Scientist: The surface this minibinder covers is a mostly helical patch, with adjoining loops and a bit of strand, on an Rrf2 family transcriptional regulator from Betaproteobacteria.

The target is: MRLNRSSDHALRLMMYLAANPEQRHTIADIAAHYAISRMHLMKIAHQLSLHGWVDSSRGKGGGLQLARPAHTILIGQLLRQTEADCQLVECMGPDSSCVLQGCCKLTGILYGALQAFFAHLDRYTLADLVNDDGLQRILQPQKKEL

The starting binder is: NGNYSEAELMNMSPYQLLDLMEQYEEVFVEKDEDLMWDVMTAKSAKRRRRLKRRLAKIMRRKIKAKAAQ

Predicted complex (target, then binder):
């Protein structure tokens, strides 16, 4: 099982903002830091803004900031949103046409495992992820040399 | 084919425009990408439409020039 690419990039964006909470950060700076497409990151940043995870503003020096303190952001809650169609088997989907429909001990067992996965992640906050000195050094904005 | 009209671009959603810009990313500069972000985050429909029209003219010109190569 693997997080989708959008969830991975969303976590990276959120960790960058959480490690640097006193500043607003441009999409260009974050994309350059991680060497990812600016336009892909725009899509992710816009979705995170729509769901209330980030605050975006052009008139306040431009850029992104967390909309909530990092210690209030549960990793499981964030990932449930970014993994909007996270399904272990096709019959777990809202529009499932699975031939096993209606007989589903397997589906029930797998659904329970998925809920346990997210429940485990709910024990951790975004602040927990960035609360490491080594990671803080990696996530600092690049200093401009003259 | 790269021959988009302004009307066709105006009918695209912001995400459709963003996907199209990514398809032709080599012709766009930071200023064009900043304008795309301003379209996505515009606070009124009137402002969004004005910015989107500006972006559509830029996209049409640059995509057409690239497709002619």
């Amino acid at each position: 099982m693997r997080l989708n690419r959008s969830s991975d990039h969303a976590l990276r964006l959120m960790m960058y903002l959480a490690a640097n909470p006193e500043q607003r950060h441009t999409i260009a700076d974050i994309a350059a830091h991680y060497a990812i497409s600016r336009m892909h990151l725009m899509k992710i940043a816009h979705q995170l803004s729509l769901h209330g995870w980030v605050d975006s503003s052009r008139g306040k020096g431009g850029g992104l900031q967390l909309a909530r303190p990092a210690h209030t952001i549960l990793i499981g809650q964030l990932l449930r949103q970014t993994e909007a169609d996270c399904q272990l088997v096709e019959c777990m989907g809202p529009d499932s046409s699975c031939v096993l429909q209606g007989c589903c001990k397997l589906t029930g067992i797998l659904y329970g495992a998925l809920q346990a996965f997210f429940a485990h992640l709910d024990r951790y906050t975004l602040a927990d992820l960035v609360n490491d000195d080594g990671l803080q050094r990696i996530l600092q904005p690049q200093k401009k040399e003259l | 084919n790269g021959n988009y009209s302004e009307a066709e671009l105006m009918n695209m959603s912001p995400y459709q425009l963003l996907d199209l810009m990514e398809q032709y990313e080599e012709v766009f500069v930071e200023k064009d990408e900043d304008l795309m972000w301003d379209v996505m985050t515009a606070k009124s429909a009137k402002r969004r439409r004005r910015l989107k029209r500006r972006l559509a003219k830029i996209m049409r010109r640059k995509i057409k020039a690239k497709a002619a190569q």

How does the binder sit there?

Colleague: Its second and third helices lie across the target's Met39, Met42 and His46, with Arg38, Lys43 and Arg58 nearby. All the structures are models, and every effect on binding is computed from them, not measured.

Scientist: Take tryptophan first. The binder's Trp37, in the third helix, rests against the target's Ile27, Met42, Ala45, His46, Ser56 and Leu64. Does isoleucine in its place impair binding?

Colleague: Yes, predicted binding is impaired. Isoleucine reaches only Met42, probably because it is too small to cover what the broad ring does. The starting binder remains the working design, the one each candidate is built on and compared with.

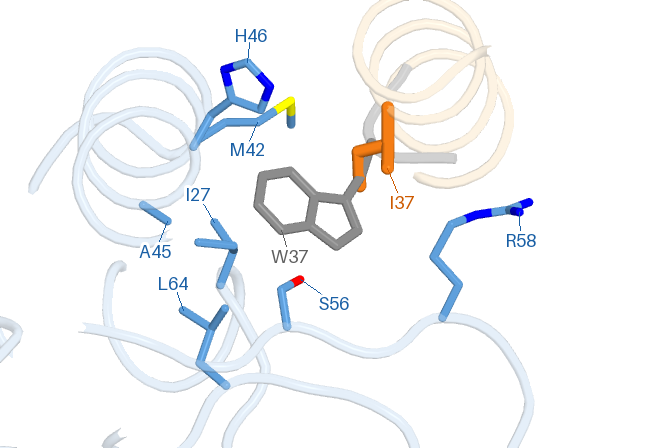
Isoleucine in place of Trp37 near target Ile27, Met42 and His46, with the old side chain gray, the new one orange and target residues blue. Throughout, dashed lines are the polar contacts of just the one model drawn; some don't hold up in repeat predictions, and the text doesn't count them.

Scientist: The binder's Val27 has no consistent partner, and Glu30 grazes the target's Ala28. Is a candidate with isoleucine in place of Val27 and arginine in place of Glu30 worth pursuing?

Colleague: Yes, it is predicted to bind better, and it becomes the working design. Ile27 has no consistent partner either and Arg30 only brushes the target's Thr26, though the binder's Phe28 now meets Met39. The effect may be indirect, and neither change can take the credit alone.

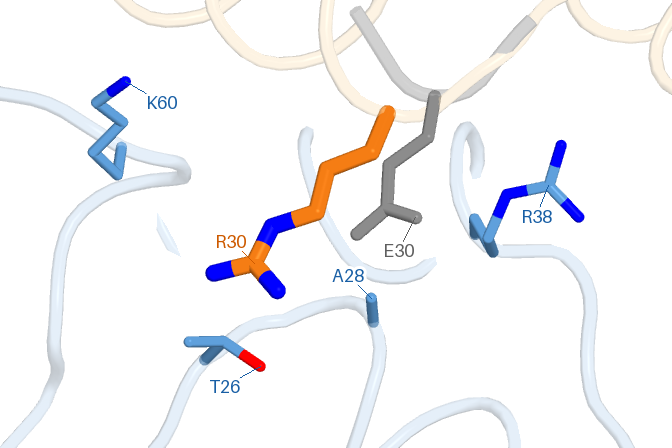
Arginine in place of Glu30, near target Thr26, Ala28 and Arg38.

Scientist: Besides Arg30's light touch on Thr26, the binder's Glu33 forms a salt bridge with the target's Arg38 and lies against Met39 and Met42. Should I prioritize phenylalanine in place of both?

Colleague: No, predicted binding falls sharply. Phe30 meets Ala28 and Arg38, but Phe33 keeps only Met39, and the binder's Met21 and Glu22 lose contacts. The new rings apparently cannot make up for the lost charge pair and disturbed packing.

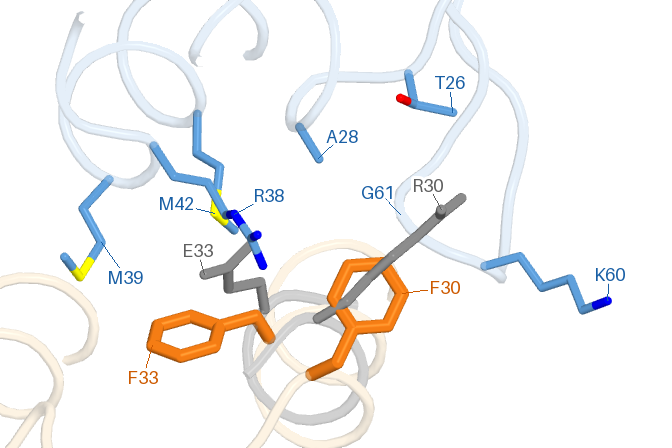
Phenylalanine in place of Arg30 and Glu33, near target Ala28, Arg38 and Met39.

Scientist: Asp19, in the binder's second helix, pairs with the target's Lys43. Does serine in its place, along with glutamate in place of Arg30 beside Thr26, impair binding?

Colleague: Yes, severely, in the prediction. Ser19 finds no lasting partner and Glu30 just grazes Arg38. The binder shifts, and its Glu22 and Glu25 lose hydrogen bonds to the target's Ser37. Losing the Lys43 salt bridge may contribute, but it isn't tested separately.

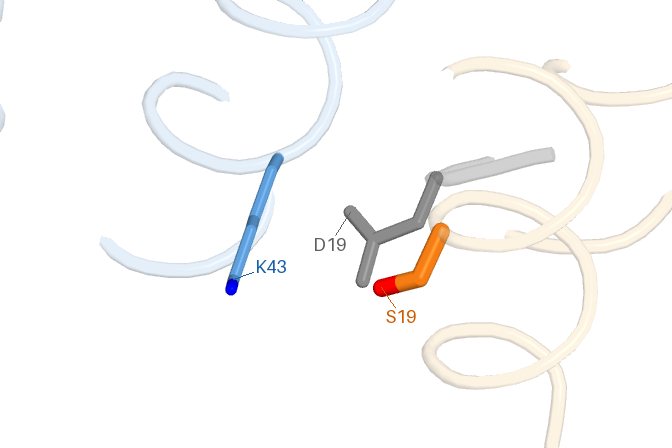
Serine in place of Asp19, beside target Lys43.

Scientist: The binder's Glu22 bridges to the target's Arg5, hydrogen-bonds to Ser37 and touches Met39. Is aspartate in its place worth pursuing?

Colleague: No, it is expected to bind worse. Asp22 keeps the Ser37 bond and Met39 but loses Arg5, and the binder's Glu25 lets go of Ser37 and Met39. The charge is the same, so the shorter reach is the likely problem.

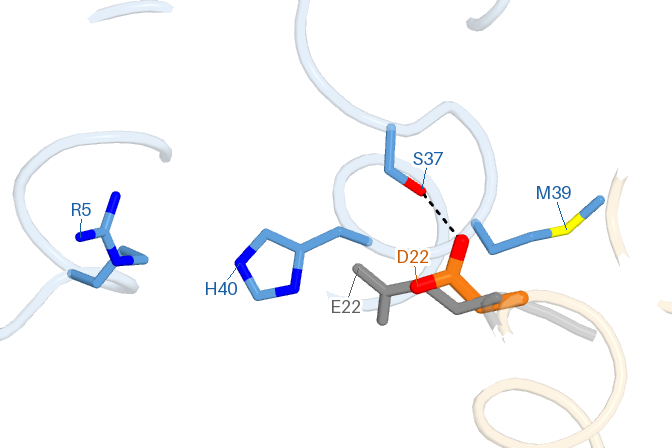
Aspartate in place of Glu22, near target Arg5, Ser37 and Met39.

Scientist: Leu18, in that same helix, nestles among the target's Met39, Met42 and Lys43. Should I prioritize glutamine in its place?

Colleague: No, computed binding drops steeply, and the model cannot place the binder reliably. A polar amide probably suits this greasy spot badly, since it would give up water without gaining good hydrogen bonds.

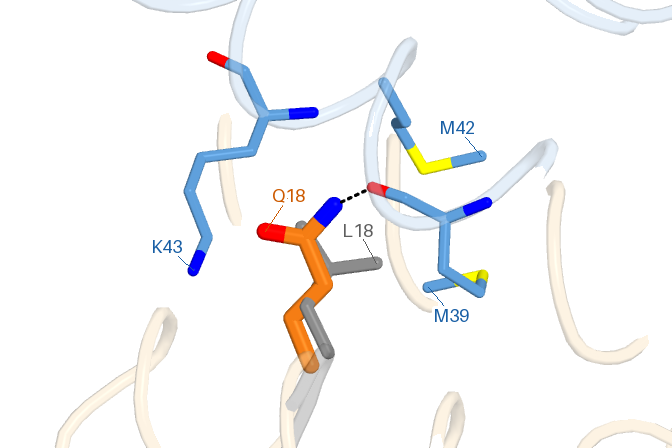
Glutamine in place of Leu18, among target Met39, Met42 and Lys43.

Scientist: The binder's loop residue Phe28 touches Met39 and makes a backbone hydrogen bond with Arg38, while its Asp34 lies against the target's Lys60. Do glutamine in place of Phe28 and tyrosine in place of Asp34 impair binding?

Colleague: Yes, the predicted loss is large. No trustworthy arrangement emerges, so the new contacts are unknown. Removing a ring from Met39 could matter, as could the added bulk at position 34.

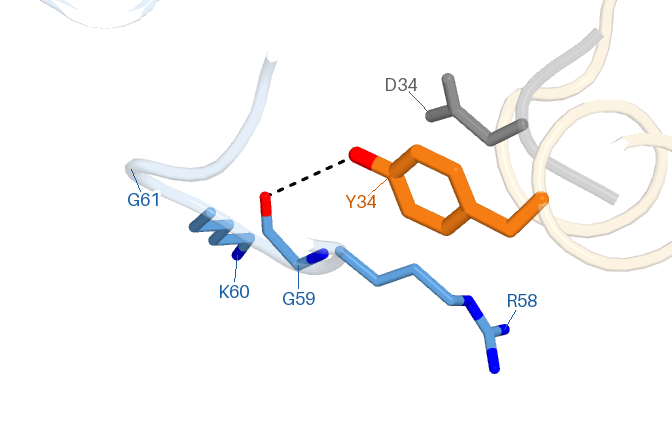
Tyrosine in place of Asp34, near target Arg58 and Lys60.

Scientist: Met40, in the binder's third helix, lies on the target's Met42 and His46, with a backbone hydrogen bond to the latter. Is valine in its place worth pursuing?

Colleague: No, it is predicted to bind worse. Val40 retains both His46 interactions but misses Met42, and the binder's Glu25 loses packing too. Valine is probably too short, and its branching near the backbone is less favorable in a helix.

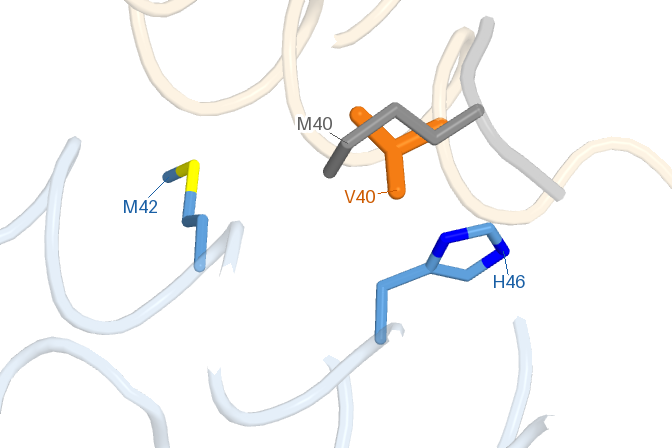
Valine in place of Met40, beside target Met42 and His46.

Scientist: The binder's Glu22 and Glu33 pair with the target's Arg5 and Arg38, respectively. Should I prioritize arginine in place of both?

Colleague: No, expected binding falls a long way, and the binder's placement becomes uncertain. Two attractions presumably turn into repulsions, though I can't divide the cost between them.

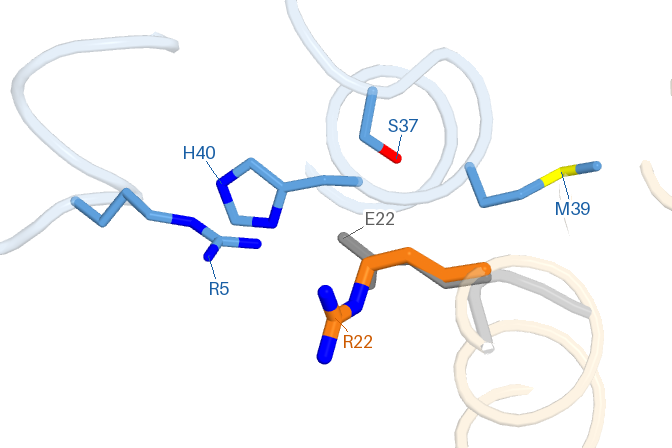
Arginine in place of Glu22, laid onto the working design's pose near target Arg5, Ser37 and Met39.

Scientist: Leu18 sits by the target's two methionines and Lys43, and Trp37 spans Ile27, Met42, Ala45, His46, Ser56 and Gly61. Do glutamine in place of Leu18 and phenylalanine in place of Trp37 impair binding?

Colleague: Yes, heavily, according to the model, which finds no dependable fit. Gln18 does that by itself, so we learn little about phenylalanine except that it offers no rescue.

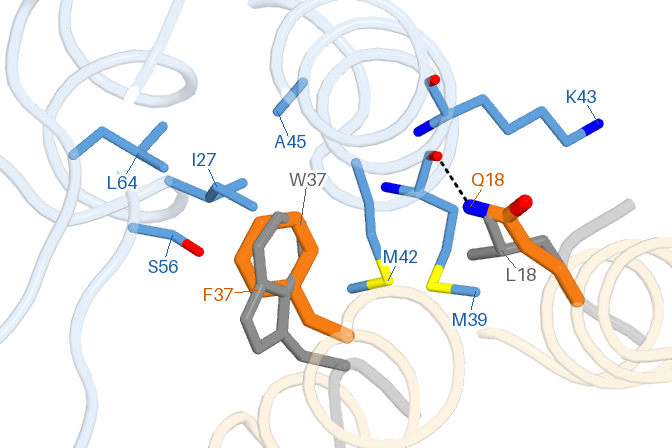
Glutamine in place of Leu18 and phenylalanine in place of Trp37, near target Ile27, Met39, Met42 and Lys43.

Scientist: What about asparagine in place of both Arg30, which brushes Thr26, and Glu33, which pairs with Arg38 and touches both methionines? Is that worth pursuing?

Colleague: No, modelled binding is weaker. Asn30 hydrogen-bonds to Arg38, but Asn33 touches only Met39, and the binder's Glu25 and Phe28 each lose a contact. A neutral hydrogen bond may be a poor substitute for the salt bridge.

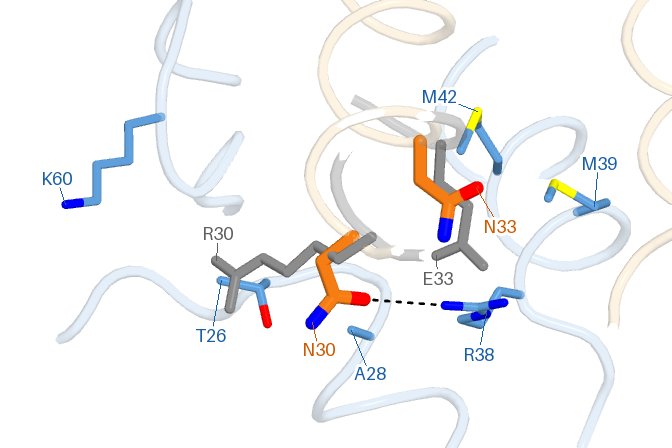
Asparagine in place of Arg30 and Glu33, near target Thr26, Arg38 and Met39.

Scientist: Should I prioritize leucine in place of Trp37, whose ring covers that wide area around the target's Ile27, Ala45 and His46?

Colleague: No, predicted binding falls greatly. Leu37 touches just Met42 and Arg58, and the binder's Phe28 comes off Met39. As with isoleucine, being hydrophobic seems insufficient without tryptophan's size and flat shape.

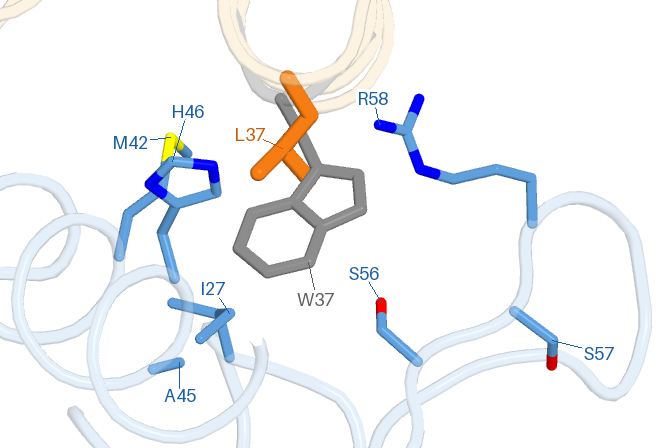
Leucine in place of Trp37, near target Met42, His46 and Arg58.

Scientist: Does binding suffer with lysine in place of Leu18, next to Met39, Met42 and Lys43, and arginine in place of Glu22, the partner of Arg5 and Ser37?

Colleague: Yes, it is computed to suffer badly, with no convincing docking. Each change would bring a positive charge near one on the target, and lysine also disrupts the hydrophobic patch. Either could be responsible.

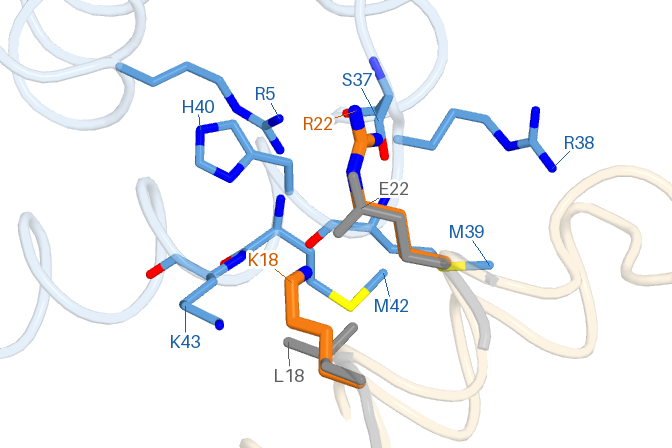
Lysine in place of Leu18 and arginine in place of Glu22, laid onto the working design's pose near target Arg5, Met39 and Lys43.

Scientist: Is aspartate in place of Glu33 worth pursuing? The glutamate has its Arg38 salt bridge and contacts with Met39 and Met42.

Colleague: Yes, it is predicted to bind better, and this is now the working design. Asp33 gives up Met39 but keeps Met42 and the salt bridge, while the binder's Asp34 and Asp38 both gain bridges to the target's Arg58. The shorter acid may let the third helix settle more favorably.

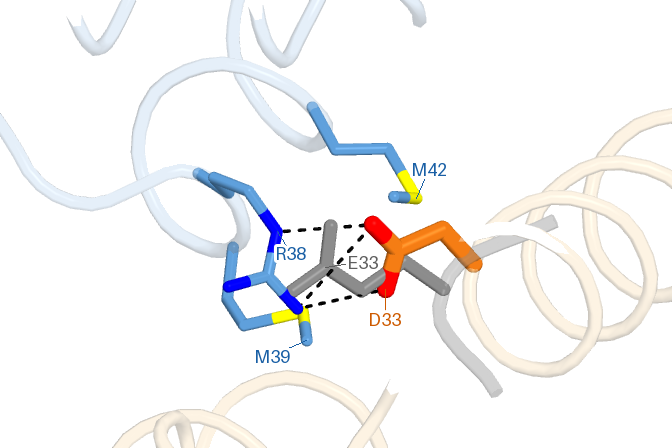
Aspartate in place of Glu33, near target Arg38, Met39 and Met42.

Scientist: The binder's Arg30 now rests on Thr26, and Met40 still touches Met42 and His46. Should I prioritize lysine in place of Arg30 with leucine in place of Met40?

Colleague: There's no particular reason to; predicted binding is about the same, so the working design stays. Lys30 loses Thr26, while Leu40 preserves all of methionine's contacts. Unlike valine, leucine seems long enough to reach Met42.

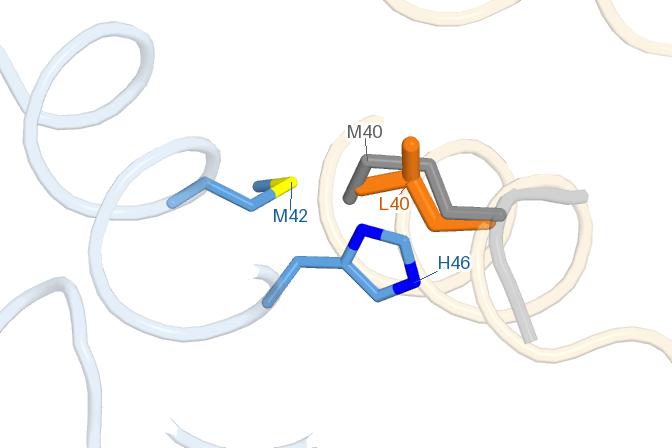
Leucine in place of Met40, beside target Met42 and His46.

Scientist: Do asparagine in place of Arg30, on Thr26, and tyrosine in place of Asp33, which holds Arg38 and touches Met42, impair binding?

Colleague: Yes, the model expects weaker binding. Asn30 hydrogen-bonds to Arg38 and Tyr33 lies against Arg38 and Met39, but the salt bridge is gone. The binder shifts, costing its Met21, Glu22 and Glu25 contacts. This again suggests an acid suits position 33, although every removal of it comes with another change.

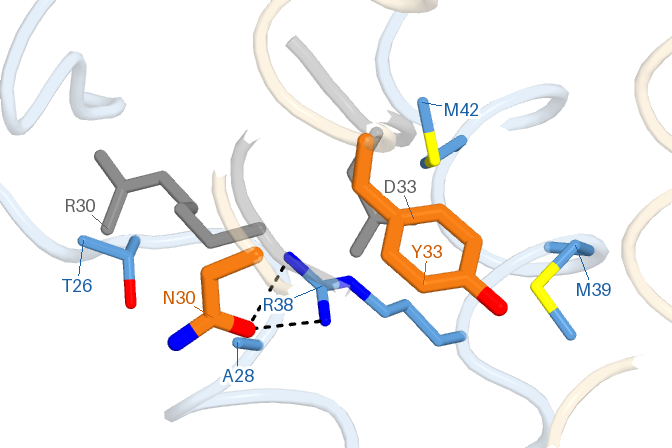
Asparagine in place of Arg30 and tyrosine in place of Asp33, near target Thr26, Arg38 and Met39.

Scientist: The binder's Asp34 touches the target's Arg58 and forms a salt bridge with it. Is alanine in its place worth pursuing?

Colleague: Not for binding, which is essentially unchanged in the prediction, so it isn't kept. Ala34 has no regular partner, while the binder's Arg30 gains a bridge to the target's Asp29. That may compensate, or the binder's Asp38 may be enough for Arg58.

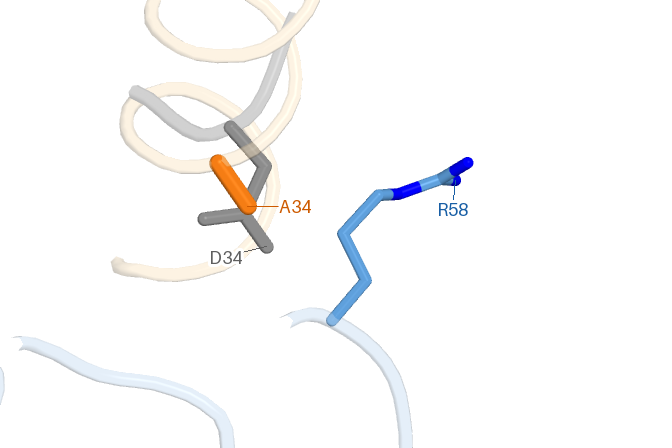
Alanine in place of Asp34, beside target Arg58.

Scientist: Which design comes out best overall?

Colleague: The one with isoleucine in place of Val27, arginine in place of Glu30 and aspartate in place of Glu33. It is predicted to bind far better than the start, and its interface is modelled with confidence.

Its sequence is: NGNYSEAELMNMSPYQLLDLMEQYEEIFVRKDDDLMWDVMTAKSAKRRRRLKRRLAKIMRRKIKAKAAQ

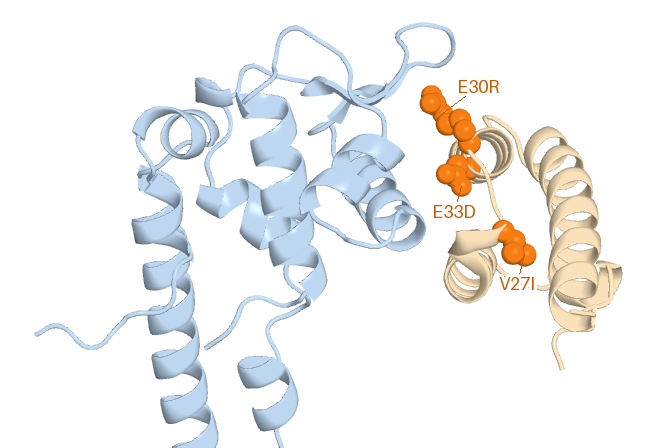
The whole final complex, with the target pale blue, the binder pale orange and the side chains that differ from the start as orange spheres.

Scientist: So what does this target want from a binder?

Colleague: The predictions favor a hydrophobic center around the target's Met39, Met42 and His46. On the binder, that means leucine at 18, tryptophan at 37, and methionine or probably leucine at 40. Tyr15, Met21, Phe28 and Met36 add contacts, though none is tested alone.

Around that center, they favor acids facing the target's basic and polar residues: Asp19 toward Lys43, the longer glutamate at 22 toward Ser37, and the shorter aspartate at 33 toward Arg38. The binder's Glu25 and Asp38 also form salt bridges, while Asp34's appears dispensable.

They argue against polar side chains at 18, smaller aliphatic ones at 37, valine at 40, and trading the acids at 19, 22 and 33 for neutral or positive residues, though that last warning rests on paired changes.